Designing a minibinder against a peptidase M1 C-terminal domain

The target is a peptidase M1 leukotriene A4 hydrolase/aminopeptidase C-terminal domain-containing protein from Euteleostomi.

Target sequence: MQNYVTFHGCGKIVPDQLVLLLDLLLEEKTFCAKTLQCLKKTYTLQEQDAEVRHRWCELVIKHKYTPSYKDVETFLLQDQAMGVYLYGELMVNEDARQQELAHRCFAAVRDQMDVSCVKVVGEMLF

Starting binder: DERSRIRRLISRVRESGSTSDIISFLRILIRELDAIVSSGDDDEDDEDIIEFILEAINPVLQLIA

In silico complex, binder last:
């Protein structure tokens, strides 16, 4: 198990601990963009396991953190099953940029998705 | 000072050992980080405190098995 962040030769941070941290962050109503930047850099959140990246994407969407919309796009293109949950979140903010991201990603992967997932996502987008 | 306060909180959490206290302290560290960053001061003094808080989060997370 590789360390994501090392602190003076201490132990390593594992995915479950990062999930806990991100779940706590998701409870907060607001964050400044620089806080999200620092956390992403410190824990290299875009390179973590899927459950960590999923929560990072939720945080990015919730706070409209535009610099990491690429991380959301990458996740939606790579993990169509877990990605189903993010499409609703992208549409609910009523943000044109997030809506465009959702439509673009769905168009790119719909032929690879399970039929039931295509139906669910289509109802969220249209 | 911020560093001394944070060190005292870490010491208290280590002595307590309860999961509830560890989670409460993580929320405090998260909010302190955001408060300092949100003050609108992008200067070098705040970067040192920000780095200190980010490095403090790891040992607190490691208390949760």
């Amino acid at each position: 198990m590789q360390n994501y962040v090392t602190f003076h030769g201490c132990g390593k941070i594992v995915p479950d601990q990062l999930v806990l941290l991100l779940d706590l962050l998701l409870e907060e109503k607001t964050f400044c963009a620089k806080t999200l930047q620092c956390l992403k850099k410190t824990y290299t959140l875009q390179e973590q396991d899927a459950e960590v990246r999923h929560r990072w994407c939720e945080l990015v969407i919730k706070h409209k953190y535009t610099p990491s919309y690429k991380d959301v796009e990458t996740f939606l293109l790579q993990d169509q099953a877990m990605g189903v949950y993010l499409y609703g979140e992208l549409m609910v903010n009523e943000d044109a940029r997030q809506q465009e991201l959702a439509h673009r990603c769905f168009a790119a992967v719909r032929d690879q998705m399970d039929v039931s997932c295509v139906k669910v996502v289509g109802e969220m987008l249209f | 000072d911020e560093r001394s306060r944070i060190r005292r909180l870490i010491s208290r959490v280590r002595e307590s050992g309860s999961t509830s206290d560890i989670i409460s302290f993580l929320r405090i560290l998260i909010r302190e980080l955001d408060a300092i960053v949100s003050s609108g001061d992008d200067d070098e003094d705040d970067e040192d405190i920000i780095e200190f808080i980010l490095e403090a989060i790891n040992p607190v997370l490691q208390l949760i098995a």

Structures and outcomes alike are computed rather than measured, so each change in binding reflects how a model rates that variant's predicted interface.

Step 1. Problem: L33, in the binder's second helix, rests against target T35 and L39. How does L33F compare with the start? Solution: The calculation favors it, and it becomes the baseline. F33 keeps the contact with T35, while binder D46 and I49 pick up target K34. The larger ring may seat this region better.

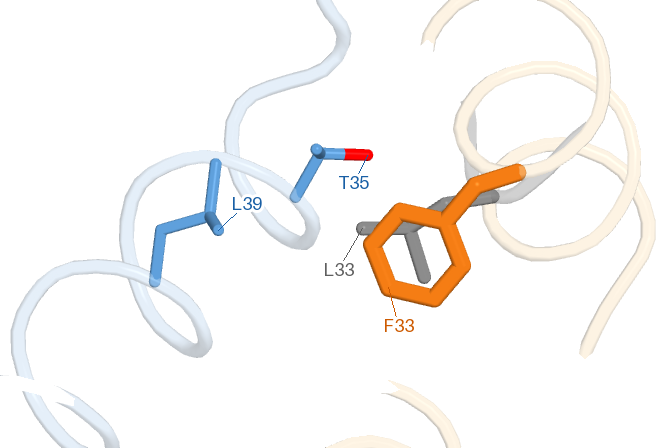
L33F beside target T35 and L39, with the old side chain gray, the new one orange and target residues blue. Dashes in these pictures mark polar contacts in a single prediction; only those that persist from model to model count as bonds in the text.

Step 2. Problem: Binder loop residue D43 has no lasting partner, while L61, in the third helix, lies against target I13, Q17 and L21. What do D43E and L61A do? Solution: The pair scores level with the baseline and is set aside. E43 stays free, and A61 only grazes target I13 and Q17. Contacts gained elsewhere, such as binder L26 with target L21, may compensate.

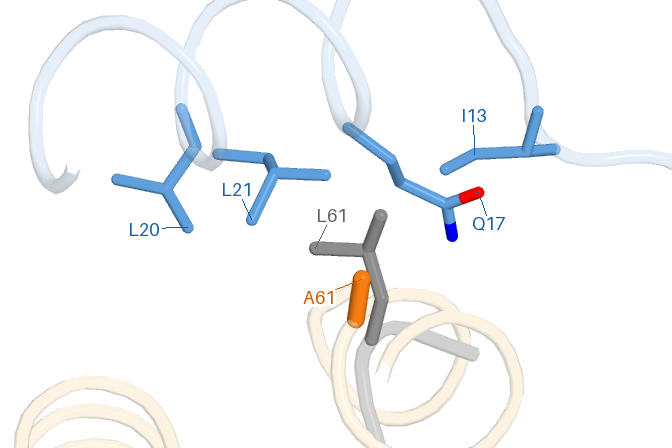
L61A with target I13, Q17, L20 and L21.

Step 3. Problem: Binder V37, in the second helix, touches target C32 and K34. Near the binder's end, I64 touches target L20 and hydrogen-bonds through its backbone to Q17. How do V37A and I64Y fare? Solution: They are superior by the score, and both are kept. A37 sits against target K34 and T35, and Y64 adds packing on Q17. A closer fit at either site could be responsible.

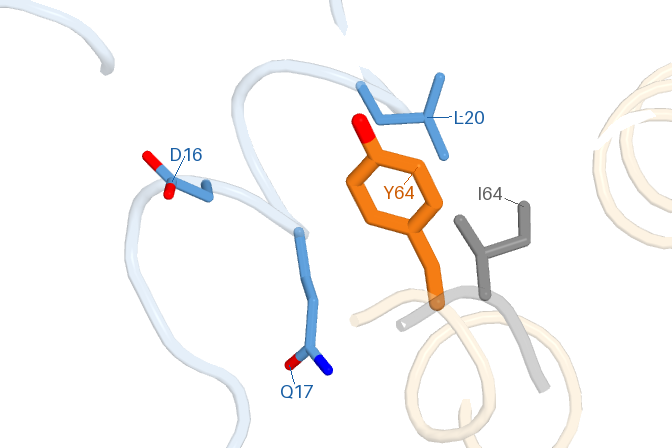
I64Y with target D16, Q17 and L20.

Step 4. Problem: Binder F33 now contacts target T35 and L39, and Y64 covers target Q17 and L20. What follows from F33L and Y64V? Solution: The variant scores below the baseline and is dropped. L33 reaches the same partners, but V64 retains only target L20, which binder I23 and L26 no longer touch. Smaller side chains may leave the interface less well filled.

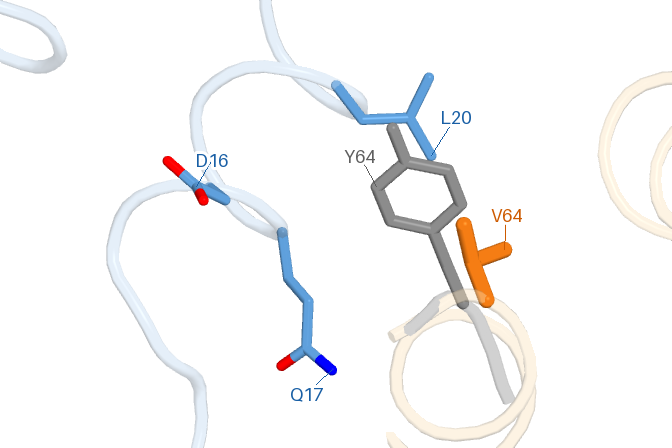
Y64V with target D16, Q17 and L20.

Step 5. Problem: What does Y64V do alone, removing the ring that lies on target Q17 and L20? Solution: The score is about the same, and the baseline stands. V64 preserves the backbone bond to target Q17 and the contact with L20. The tyrosine thus seems dispensable, which points to F33L as the likelier cost in step 4.

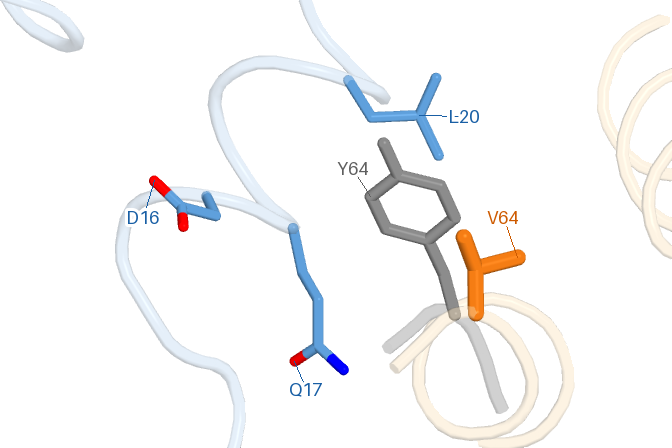
Y64V near target D16, Q17 and L20.

Step 6. Problem: Binder E47, in the third helix, hydrogen-bonds to target N3. What if E47K accompanies Y64V, again replacing the ring at target Q17 and L20? Solution: The calculation has no real preference, so neither is kept. K47 finds no steady partner, and V64 behaves as in step 5. The bond to target N3 apparently matters little.

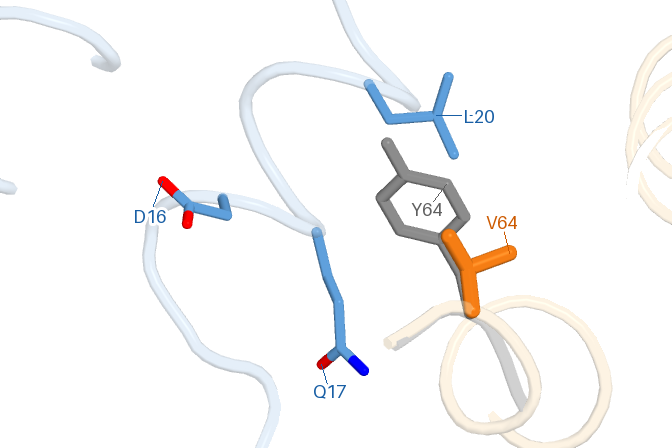
Y64V alongside target D16, Q17 and L20.

Step 7. Problem: Binder E55, in the third helix, has no steady target contact. Does removing its charge with E55Q matter? Solution: It scores even with the baseline and is not adopted. Q55 is also unengaged, which probably explains the indifference.

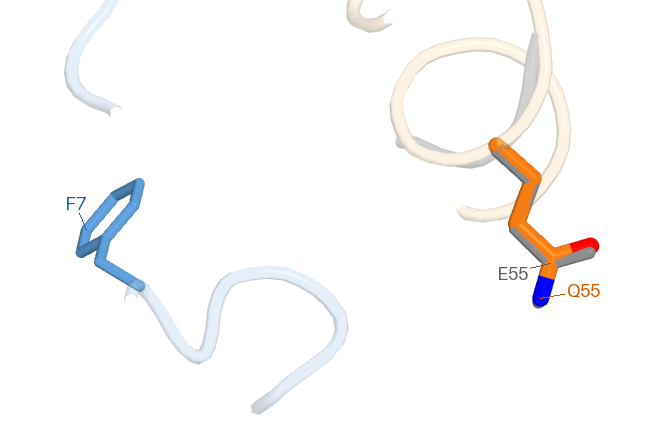
E55Q with target F7.

Step 8. Problem: Binder D34, in the second helix, touches target F31 and hydrogen-bonds to T35 and the C32 backbone. Binder N58, in the third, touches target I13 and bonds to Y43. What comes of D34G and N58D? Solution: The score hardly moves, and the baseline stays. G34 loses its bonds, while D58 keeps the one to target Y43. The binder shifts, and new packing of its F33 on target L25 and F31 may offset the loss.

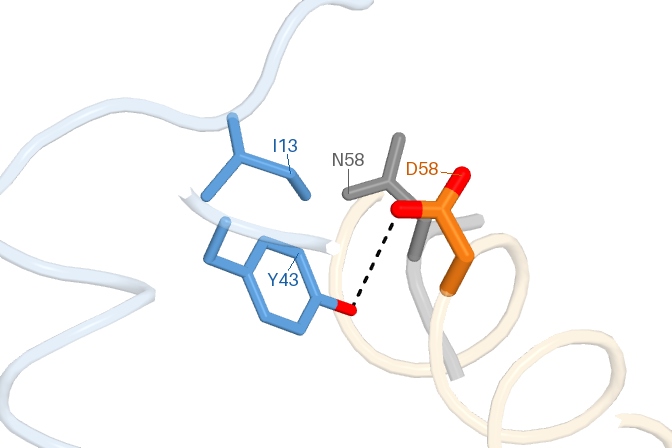
N58D with target I13 and Y43.

Step 9. Problem: Binder I22, in the second helix, lacks a steady partner, and I49, in the third, meets target K34 and C38. How do I22M and I49A compare? Solution: Together they score above the baseline and replace it. M22 merely brushes target L20, and A49 brushes C38. With other packing also lost, the contacts do not explain the gain.

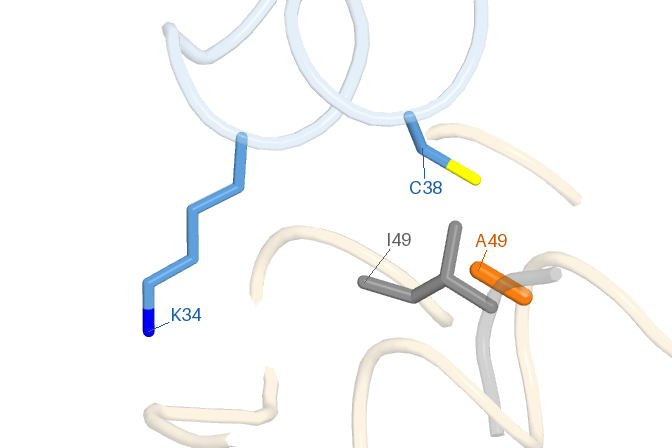
I49A with target K34 and C38.

Step 10. Problem: Binder D34 bonds to target C32 and T35, and L61 nestles among target I13, Q17, L20 and L21. What happens with D34N and L61S? Solution: The calculation strongly disfavors the pair, which is discarded. The model cannot place the binder reliably. Since glycine at 34 and alanine at 61 are tolerated in other pairings, a polar hydroxyl in a greasy site is a plausible cause, though neither edit is isolated.

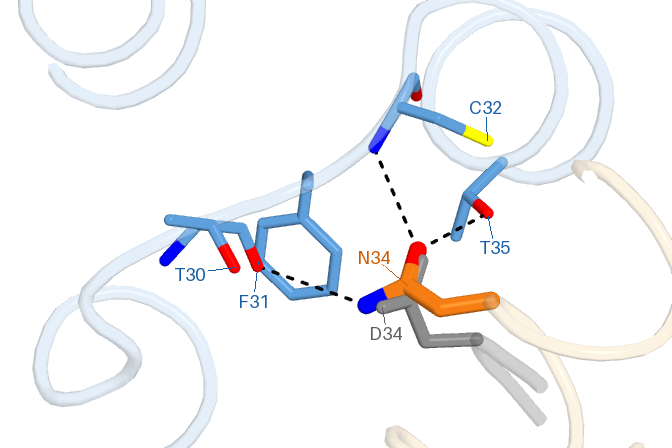
D34N with target T30, F31, C32 and T35.

Step 11. Problem: Binder L26, within the second helix, leans on target L24, while loop residue D41 grazes target K34. What is the effect of L26P and D41E? Solution: The variant is far inferior by the score and is rejected. P26 still touches target L24 and E41 has no partner, but the binder moves, and its I30 loses target L21 and L24. Proline lacks the backbone NH that a helix needs, so distortion is the likely explanation.

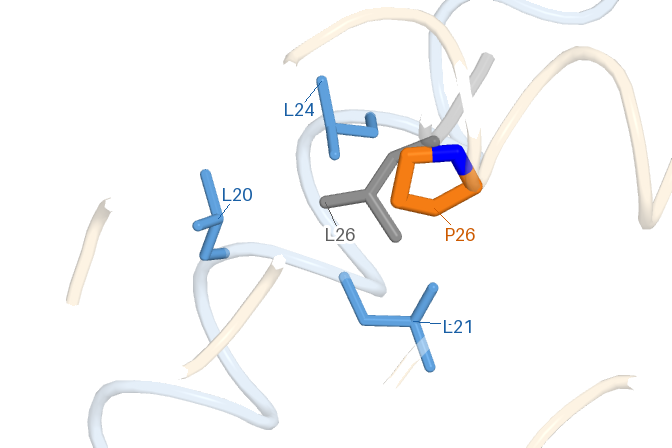
L26P with target L20, L21 and L24.

Step 12. Problem: In the binder's third helix, I53 lies against target T42 and Y43, and L54 skims target C10. How do I53L and L54Q fare? Solution: They tie with the baseline, which is retained. L53 keeps both partners, and Q54 just reaches target F7. A similar hydrophobe seems sufficient at 53, while 54 probably has little to lose.

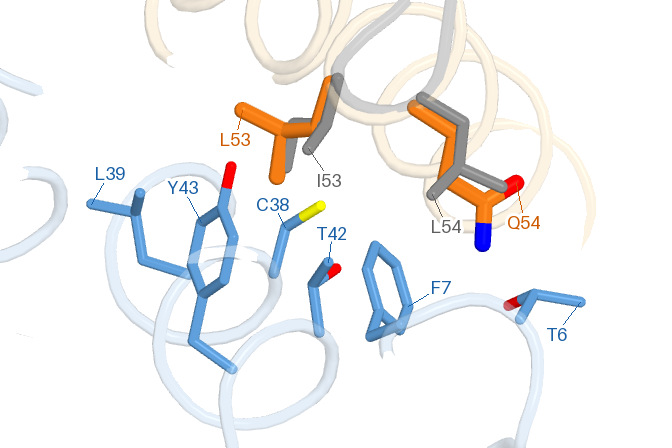
I53L and L54Q with target T6, F7, C38, L39, T42 and Y43.

Step 13. Problem: Binder I30, in the second helix, sits among target L21, L24, L25 and F31, and L61 among target I13, Q17, L20 and L21. What do I30S and L61Q bring? Solution: They score far below the baseline and are not kept. No trustworthy bound arrangement emerges. Both put polar groups against largely nonpolar surface, presumably giving up hydrophobic burial, but their shares cannot be separated.

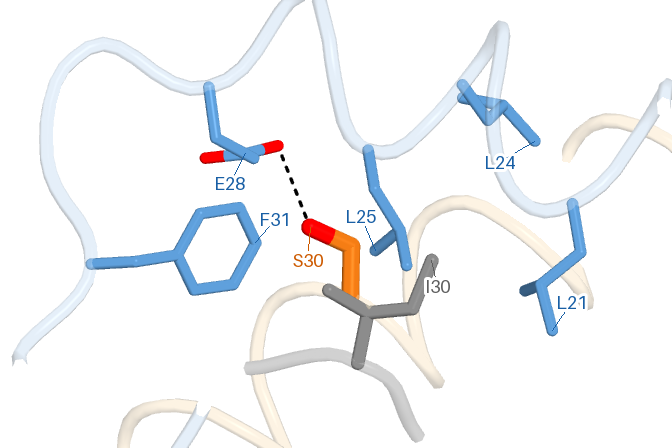
I30S with target L21, L24, L25, E28 and F31.

Step 14. Problem: Binder R27, in the second helix, touches target L24 and forms a salt bridge with E27, while binder F33 rests on target T35 and L39. What about R27K and F33Y? Solution: The calculation rates them about equal to the baseline, so it holds. K27 preserves both interactions, and Y33 keeps its packing while adding hydrogen bonds to the target backbone. Positive charge and an aromatic ring both survive, which may be what counts.

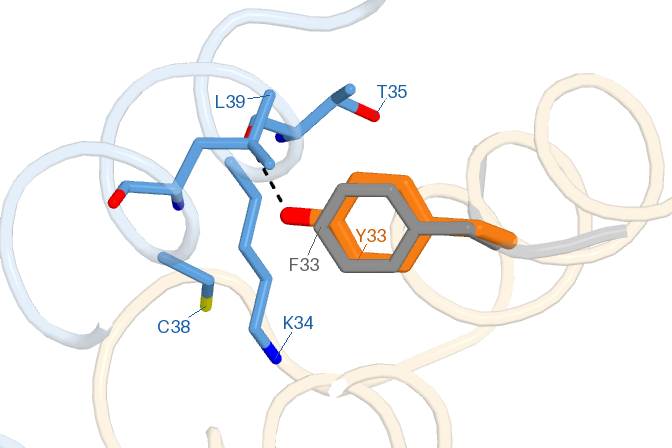
F33Y with target K34, T35, C38 and L39.

Step 15. Problem: Binder A37 contacts target K34 and T35, and D45, in the third helix, has no steady partner. Where do A37Y and D45E lead? Solution: The pair is favored by the calculation and becomes the baseline. Y37 spreads across target C32, K34, T35 and C38, and the longer E45 forms a salt bridge with K34. Broader packing, charge pairing or both could account for the gain.

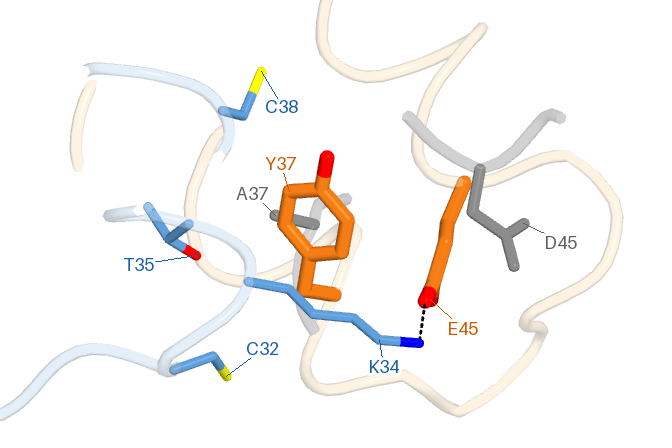
A37Y and D45E with target C32, K34, T35 and C38.

Step 16. Problem: Binder L61 fits against target I13, Q17 and L21, with a backbone bond to Q17. How does L61F fare? Solution: It is markedly inferior by the score, so leucine stays. F61 touches the same residues but loses that bond, and binder I23, L26 and I30 each lose a contact with target L20 or L24. The ring may be too bulky, prying the neighboring helix away.

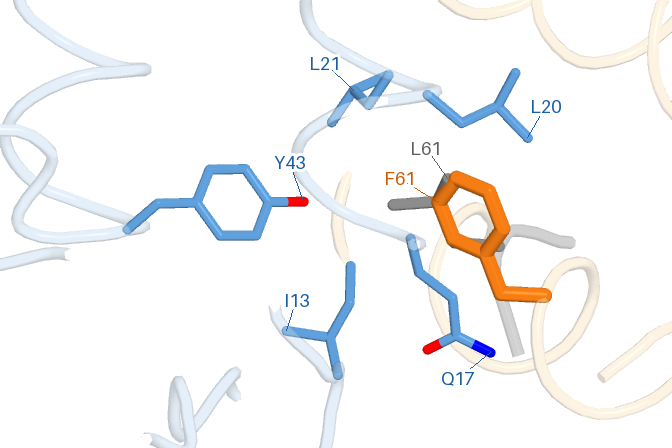
L61F with target I13, Q17, L20, L21 and Y43.

The best design comes from step 15. It differs from the start by I22M, L33F, V37Y, D45E, I49A and I64Y, and scores far above it, with a confidently predicted interface.

Final binder: DERSRIRRLISRVRESGSTSDMISFLRILIREFDAIYSSGDDDEEDEDAIEFILEAINPVLQLYA

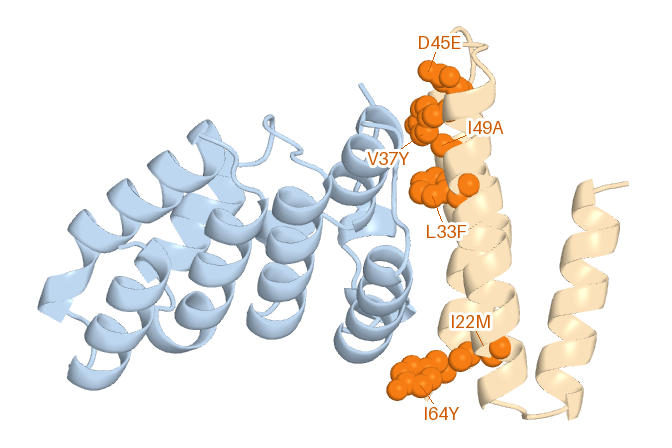
The final complex, with the target pale blue, the binder pale orange and side chains that differ from the start as orange spheres.

The predictions favor a binder whose second and third helices cover the target's nonpolar surface. Binder I23, L26, I30, I57 and L61 supply aliphatic packing across target I13, L20, L21, L24, L25 and F31. An aromatic ring suits binder position 33, against target T35 and L39, and isoleucine or leucine suits 53, against target T42 and Y43. Tyrosine at 37 and glutamate at 45 are favored as a pair around target K34.

At the edges, binder position 27 takes either arginine or lysine opposite target E27, and 64 takes tyrosine or valine over target L20. The hydrogen bonds of binder D34 appear replaceable if the fit adjusts. The calculation most clearly disfavors phenylalanine at binder position 61. On the evidence of paired edits, it also argues against polar side chains at 30 and 61 and proline within the second helix.